Editing a nanobody against a bacterial thioredoxin

The starting design is a nanobody that rests all three CDR loops against thioredoxin from a Dependentiae bacterium, on a patch formed mostly by helices and neighboring strands.

Target sequence: MVQDITNNTFKKEVLESTKPVIIDAYASWCGPCQHMSPIFEEVANALGDSCTFFKLNVDEERELAAHLSIASIPTFLFFKNGVLASTESGYLSKADFEGKVTKLVKS

Starting nanobody: QVQLQESGGGLVQPGGSLRLSCAASGSPVSKYDLGWYRQDPGKGRELVALINVVGKIDYAGSVKGRFTISRDNAKNTVYLEMSSLKPEDTAVYYCNAEDPFTGRGPEHFWGQGTQVTVSS

The two are predicted to dock like this:
Amino acid sequence: MVQDITNNTFKKEVLESTKPVIIDAYASWCGPCQHMSPIFEEVANALGDSCTFFKLNVDEERELAAHLSIASIPTFLFFKNGVLASTESGYLSKADFEGKVTKLVKS
Amino acid sequence: QVQLQESGGGLVQPGGSLRLSCAASGSPVSKYDLGWYRQDPGKGRELVALINVVGKIDYAGSVKGRFTISRDNAKNTVYLEMSSLKPEDTAVYYCNAEDPFTGRGPEHFWGQGTQVTVSS
């Protein structure tokens, strides 16, 4: 089960991480987020040795979500060496999502 | 823990340009919200430009279109490119690094400031 990131853990787990970090910003009421969740978990299980995966509940972490400029859900944030490399908004197929993760790891 | 040192200030005529630099040590600038502030004598510091940890940039209305903030993570340095300078831009300019993720509210780190004077 992929763990949630919070305002109190964000610096240590994301900004100070030496591994790439991928964050799935979601809310429990969001249908596309619900459909994306099993894909995110499946890829996290397959690629978790190469990078770290977190979820961000935008309703529980409103200040963090605002700070990260999250304007829609789902949004995927891709960090490398503590620096935001890219974002993707909306539902992604497993193939598209896996490709973006692999590109981040190899970059 | 991060230490900041500004440079590049000086005397310039109206309409001129300056580049301010803020060299950081002790911690990478990529971990902070970074900003430039300025202060007139007897007044508080006012925000000039901000670039946050995800690269979102904000400017004070009075400098928008004339000033550009940027960050070079490899050099661990923050810049303020100032153009079309006006006498009202005269101030001490301070670099700031803000850590908003402390769990106890935001923590700010300041440089010592660099004087910018715009006069004929």

Numbering is sequential along each chain and follows no antibody scheme. In CDR1, Lys31 forms a salt bridge with target Glu16, and Asp33 hydrogen-bonds to target His67. In CDR2, Asn52 bonds to that histidine's backbone, while Val54 lies against target Leu68, Phe79 and Leu84. In CDR3, Asp99 pairs with target Lys11, Pro100 meets target His67, and Phe101 covers target Phe10, Lys11 and Leu15.

Every structure and binding outcome here is a computed prediction, not a measurement. Residues belong to the nanobody unless marked as the target's.

Problem: Val53 in CDR2 only grazes target Leu15 and His67. What does p.Val53Ile do?

Solution: Predicted affinity is about unchanged, so the starting design remains the current lead. Ile53 reaches target Phe10 and Leu15, but Val54 loses target Phe79, and the two effects may cancel.

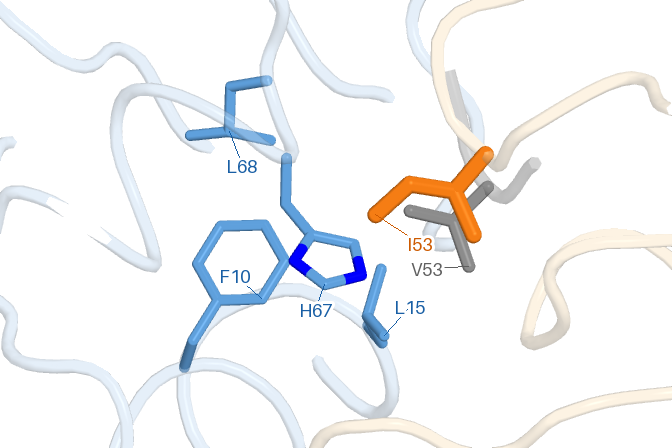
The edit p.Val53Ile near target Phe10, Leu15, His67 and Leu68, with the old side chain gray, the new one orange and target residues blue. Dashes in these pictures mark polar contacts in a single prediction; the discussion ignores those that don't recur across predictions.

Problem: Asp99 lies against target Lys11 and forms a salt bridge with it. How does p.Asp99Asn fare?

Solution: It is expected to enhance affinity greatly and becomes the current lead. Asn99 still touches target Lys11, though its salt bridge and that of Lys31 disappear. Tyr32 now meets target Lys11, Val53 meets target Leu15, and the Pro100 backbone bonds to target Asn7. The neutral amide may let the loops settle more closely.

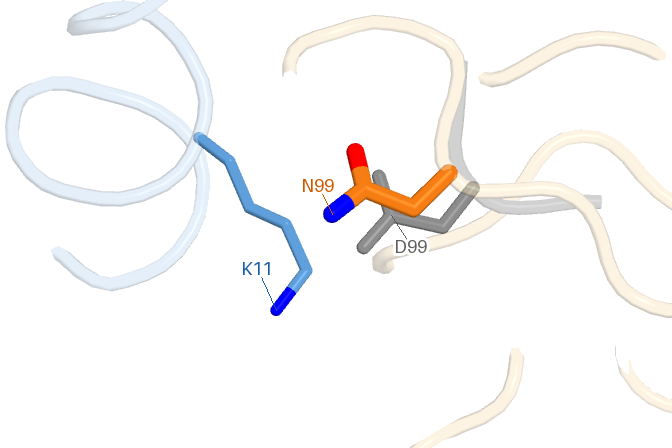
The edit p.Asp99Asn beside target Lys11.

Problem: Ser30 skims target Gly82 and Val83, Asn99 touches target Lys11, and Pro100 contacts target His67 and Asn7. What follows from p.Ser30His + p.Asn99Asp + p.Pro100Ile?

Solution: This variant comes out ahead in the prediction, and all three edits are carried forward. His30 hydrogen-bonds to the backbone of target Leu15 and rests on target Gly82 and Val83. Both salt bridges return, while Ile100 keeps target His67 but lacks the bond to target Asn7. Histidine's longer reach plausibly helps, though no edit can be credited alone.

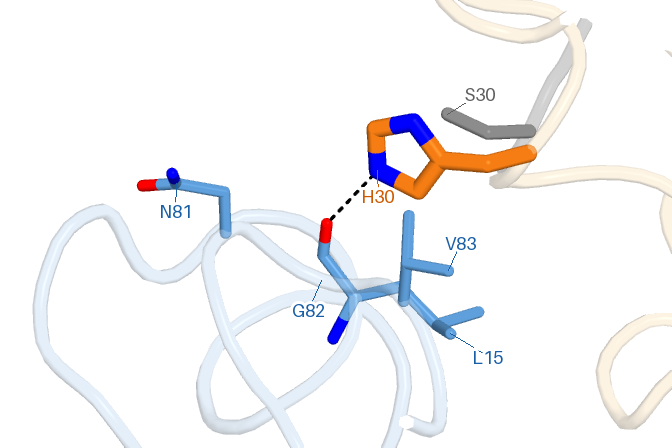
The edit p.Ser30His near target Leu15, Asn81, Gly82 and Val83.

Problem: In CDR1, His30 bonds to the backbone of target Leu15, Lys31 pairs with target Glu16, and Asp33 bonds to target His67. What about p.His30Leu + p.Lys31Tyr + p.Asp33Ser?

Solution: The combination is expected to reduce affinity and is set aside. Leu30 touches target Gly82, Tyr31 spreads over target Lys11, Leu15 and Glu16, and Ser33 has no lasting partner. Losing the loop's polar links probably outweighs new hydrogen bonds elsewhere, to target Ser69 and Asn7.

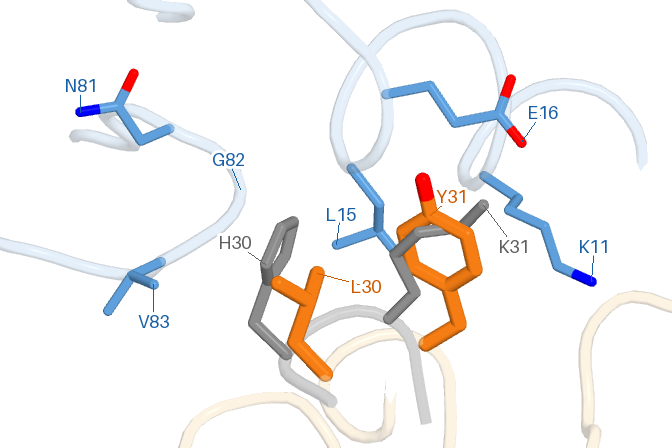
The edits p.His30Leu + p.Lys31Tyr near target Lys11, Leu15, Glu16 and Gly82.

Problem: Gly103 in CDR3 brushes target Asn8. Does p.Gly103Leu change anything?

Solution: The prediction is about level, and Gly103 stays. Leu103 does lean on target Asn8, but a hydrocarbon against a polar amide probably earns little.

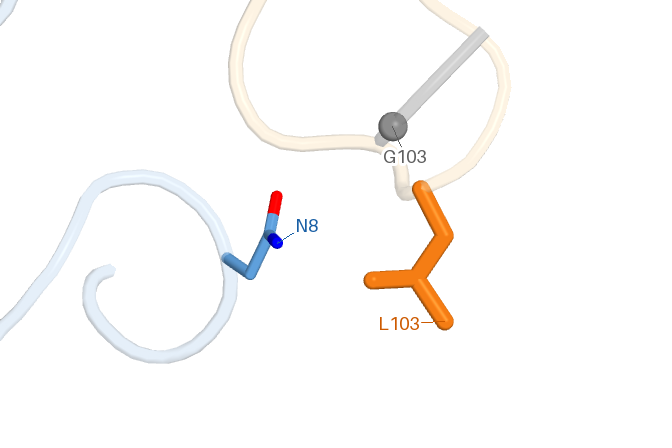
The edit p.Gly103Leu beside target Asn8.

Problem: In the current lead, Val53 rests on target Leu15. What happens with p.Val53Ala?

Solution: It comes out far behind in the prediction. No reliable bound arrangement emerges, so its contacts cannot be described. Alanine may be too short to cover the target's leucine.

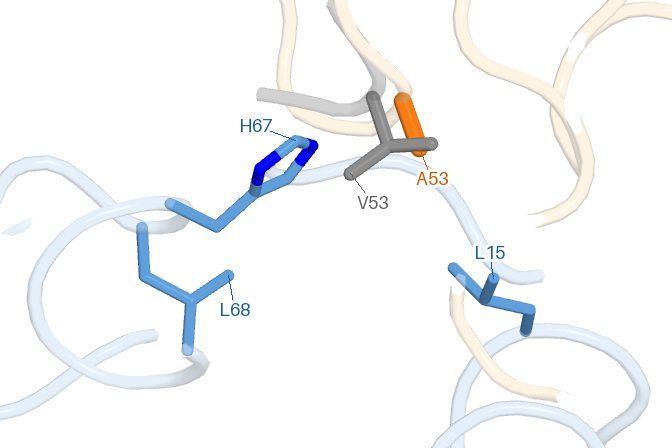
The edit p.Val53Ala near target Leu15, His67 and Leu68.

Problem: Asn52 bonds to the backbone of target His67, Val53 touches target Leu15, and Phe101 sits among target Asn7, Phe10, Lys11, Leu15 and Leu64. How does p.Asn52Leu + p.Val53Ile + p.Phe101Tyr compare?

Solution: It is expected to reduce affinity sharply. Leu52 loses the hydrogen bond, Ile53 adds target Phe10, Val54 leaves target Phe79, and Tyr101 keeps the ring's contacts except target Asn7. The missing bond or a hydroxyl in nonpolar surroundings could be responsible, but the effects cannot be separated.

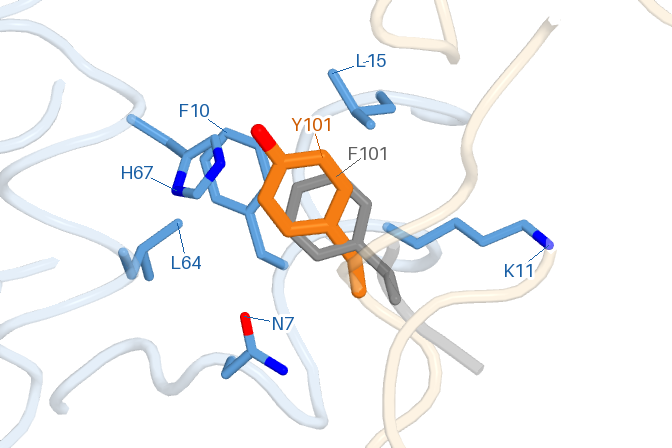
The edit p.Phe101Tyr among target Asn7, Phe10, Lys11, Leu15, Leu64 and His67.

Problem: Asn52 and Ile100 both engage target His67, while Lys56 in CDR2 hardly reaches target Ser69. Where does p.Asn52Ile + p.Lys56Arg + p.Ile100Leu land?

Solution: It comes out behind the current lead in the prediction. Ile52 and Leu100 lie against target His67, and Arg56 hydrogen-bonds to target Ser69. That gain may not repay the loss of Asn52's bond, which an isoleucine side chain cannot make.

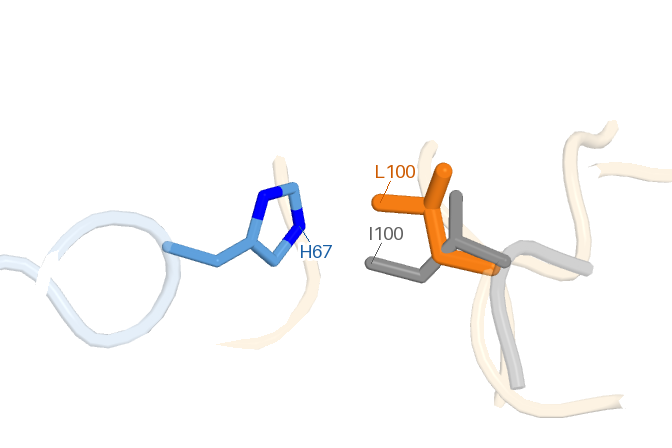
The edit p.Ile100Leu beside target His67.

Problem: His30 and Val53 both contact target Leu15, and Asp33 bonds to target His67. What comes of p.His30Leu + p.Asp33Gln + p.Val53His?

Solution: The prediction puts this variant far behind. Leu30 keeps target Gly82 and Val83 without the backbone bond, Gln33 finds no stable contact, and His53 stays on target Leu15. Phe101 trades target Lys11 for target His67. The lost CDR1 hydrogen bonds are a likely cost, even though Asn52 gains one to target Ser69.

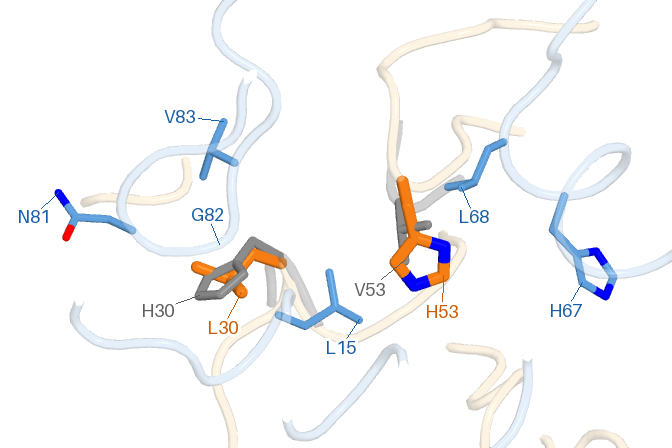
The edits p.His30Leu + p.Val53His near target Leu15, His67, Gly82 and Val83.

Problem: Asp33 and Ile100 contact target His67, and Asp99 pairs with target Lys11. What is the effect of p.Asp33Pro + p.Asp99Ser + p.Ile100Leu?

Solution: Together they are expected to reduce affinity greatly. The nanobody cannot be placed with confidence, so contacts offer no explanation. Removing both carboxylates might matter, as might proline's constraint on the backbone.

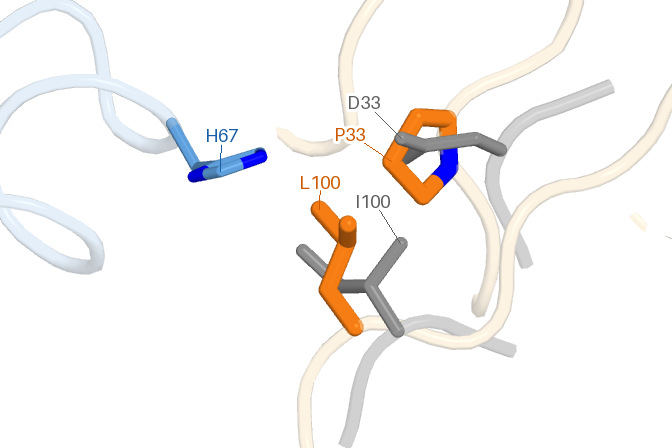
The edits p.Asp33Pro + p.Ile100Leu around target His67.

Problem: Phe101 spans target Asn7, Phe10, Lys11, Leu15 and Leu64. How does p.Phe101Thr do?

Solution: It comes out far behind in the prediction. Thr101 makes only glancing contact with target Asn7 and Lys11. A small polar side chain apparently leaves the hydrophobic patch between the helices unfilled.

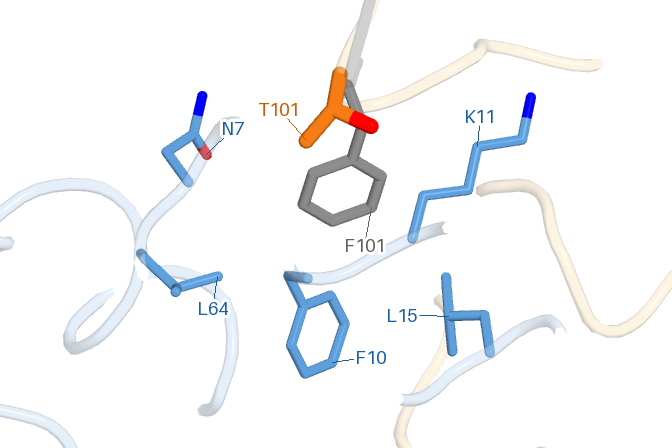
The edit p.Phe101Thr among target Asn7, Phe10, Lys11, Leu15 and Leu64.

Problem: His30 contacts target Leu15, Gly82 and Val83, Asp33 bonds to target His67, and Gly103 grazes target Asn8. What does p.His30Asn + p.Asp33Ser + p.Gly103His bring?

Solution: A large reduction in affinity is expected. Asn30 bonds to the backbone of target Gly82 instead, Ser33 disengages, and His103 scarcely meets target Asn8. Bonds to target Ser69 and Asn7 appear elsewhere, but seemingly cannot replace what His30 and Asp33 provide.

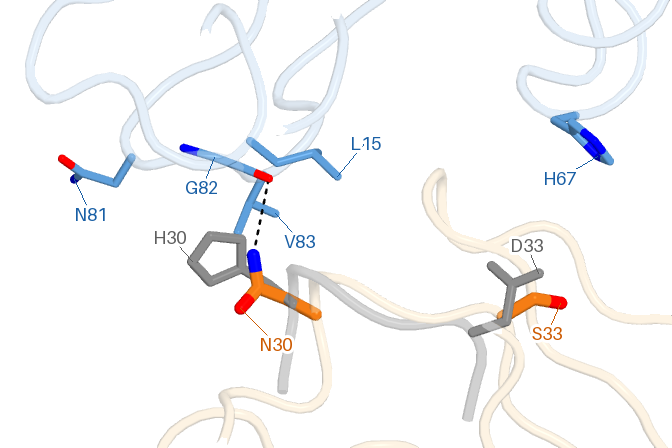
The edits p.His30Asn + p.Asp33Ser near target Leu15, His67, Gly82 and Val83.

Problem: Asp99 forms its salt bridge with target Lys11. What if the edit is p.Asp99Tyr?

Solution: This is expected to reduce affinity substantially. Tyr99 lies on target Lys11 and bonds to target Glu16. Despite new backbone hydrogen bonds nearby, Lys31 loses its salt bridge and Phe101 loses its packing against target Lys11 and Leu15. Since neutral asparagine does well here, bulk is a likelier cause than lost charge.

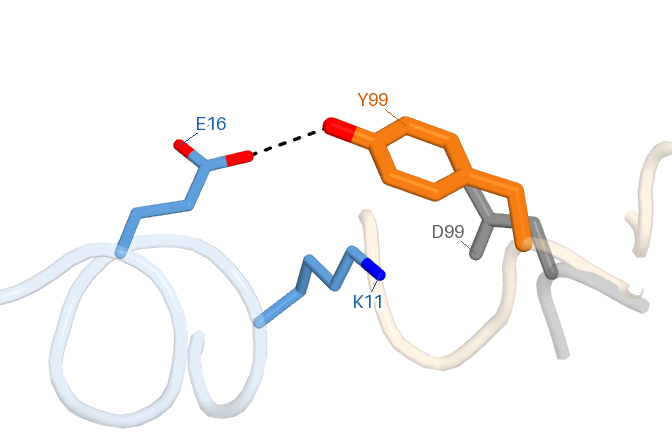
The edit p.Asp99Tyr beside target Lys11 and Glu16.

Problem: Ile100 leans on target His67. How does p.Ile100Thr compare?

Solution: The two are roughly tied in the prediction, and Ile100 is retained. Thr100 keeps the same contact, with added packing from Asp99 on target Lys11 and Phe101 on target His67. Threonine's similar branched shape may be enough.

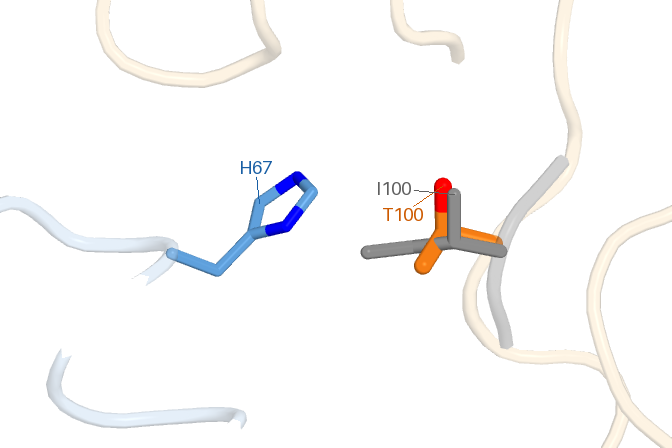
The edit p.Ile100Thr beside target His67.

Problem: Val53 touches target Leu15, now in a design carrying His30 and Ile100. What does p.Val53Ile do in this setting?

Solution: It is expected to enhance affinity and becomes the current lead. Ile53 spans target Leu15 and His67, its extra carbon probably filling space between them. The same edit is neutral in the starting design, which suggests that its value depends on the surrounding loops.

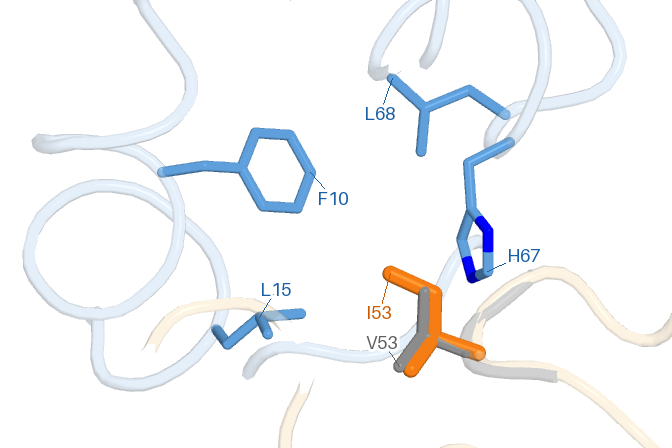
The edit p.Val53Ile near target Phe10, Leu15, His67 and Leu68.

Problem: Phe101 still nestles among target Asn7, Phe10, Lys11, Leu15 and Leu64. What results from p.Phe101Met?

Solution: The variant falls far behind in the prediction. Met101 touches target Phe10, Leu64 and His67 but gives up the rest. A flexible chain, although hydrophobic, seems unable to match the ring's broad face.

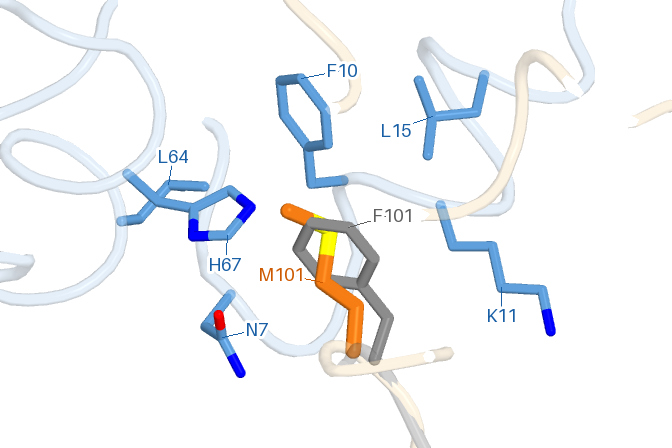
The edit p.Phe101Met among target Asn7, Phe10, Lys11, Leu15, Leu64 and His67.

Problem: With Phe101 on that same patch around target Phe10, how does p.Phe101Ile fare?

Solution: It is expected to reduce affinity markedly. Ile101 retains only target Asn7, Asp33 loses its bond to target His67, and Ile53 shifts from target Leu15 and His67 to target Leu68. A poor fit here appears to unsettle the other loops.

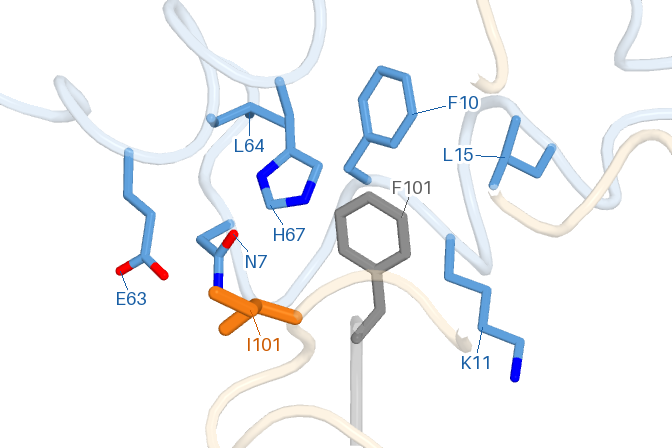
The edit p.Phe101Ile near target Asn7, Phe10, Leu15, Leu64 and His67.

The best design overall is p.Ser30His + p.Val53Ile + p.Pro100Ile, with position 99 back at its original aspartate. It comes out far ahead of the start in the prediction, and its interface is modelled with confidence.

Final nanobody: QVQLQESGGGLVQPGGSLRLSCAASGSPVHKYDLGWYRQDPGKGRELVALINIVGKIDYAGSVKGRFTISRDNAKNTVYLEMSSLKPEDTAVYYCNAEDIFTGRGPEHFWGQGTQVTVSS

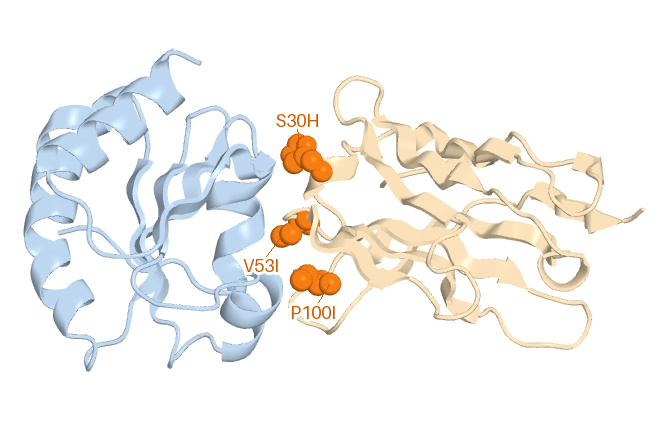
The final complex, with the target pale blue, the nanobody pale orange and side chains that differ from the start as orange spheres.

For this target, the predictions favor a hydrophobic center with polar links around it. Phenylalanine at 101 covers the patch at target Phe10, Leu15 and Leu64. Isoleucine at 53, in the company of His30 and Ile100, bridges target Leu15 and His67, while Val54 covers target Leu68 and Leu84. Around them, His30 and Asn52 hydrogen-bond to the target backbone, Asp33 bonds to target His67, and Lys31 pairs with target Glu16, although the support for these four comes only from combined edits. Position 99 suits a compact polar residue, aspartate or asparagine, and position 100 accepts isoleucine or threonine.

The predictions argue against threonine, methionine or isoleucine at 101, alanine at 53, tyrosine at 99, and combinations that strip the hydrogen bonds from positions 30, 33 or 52.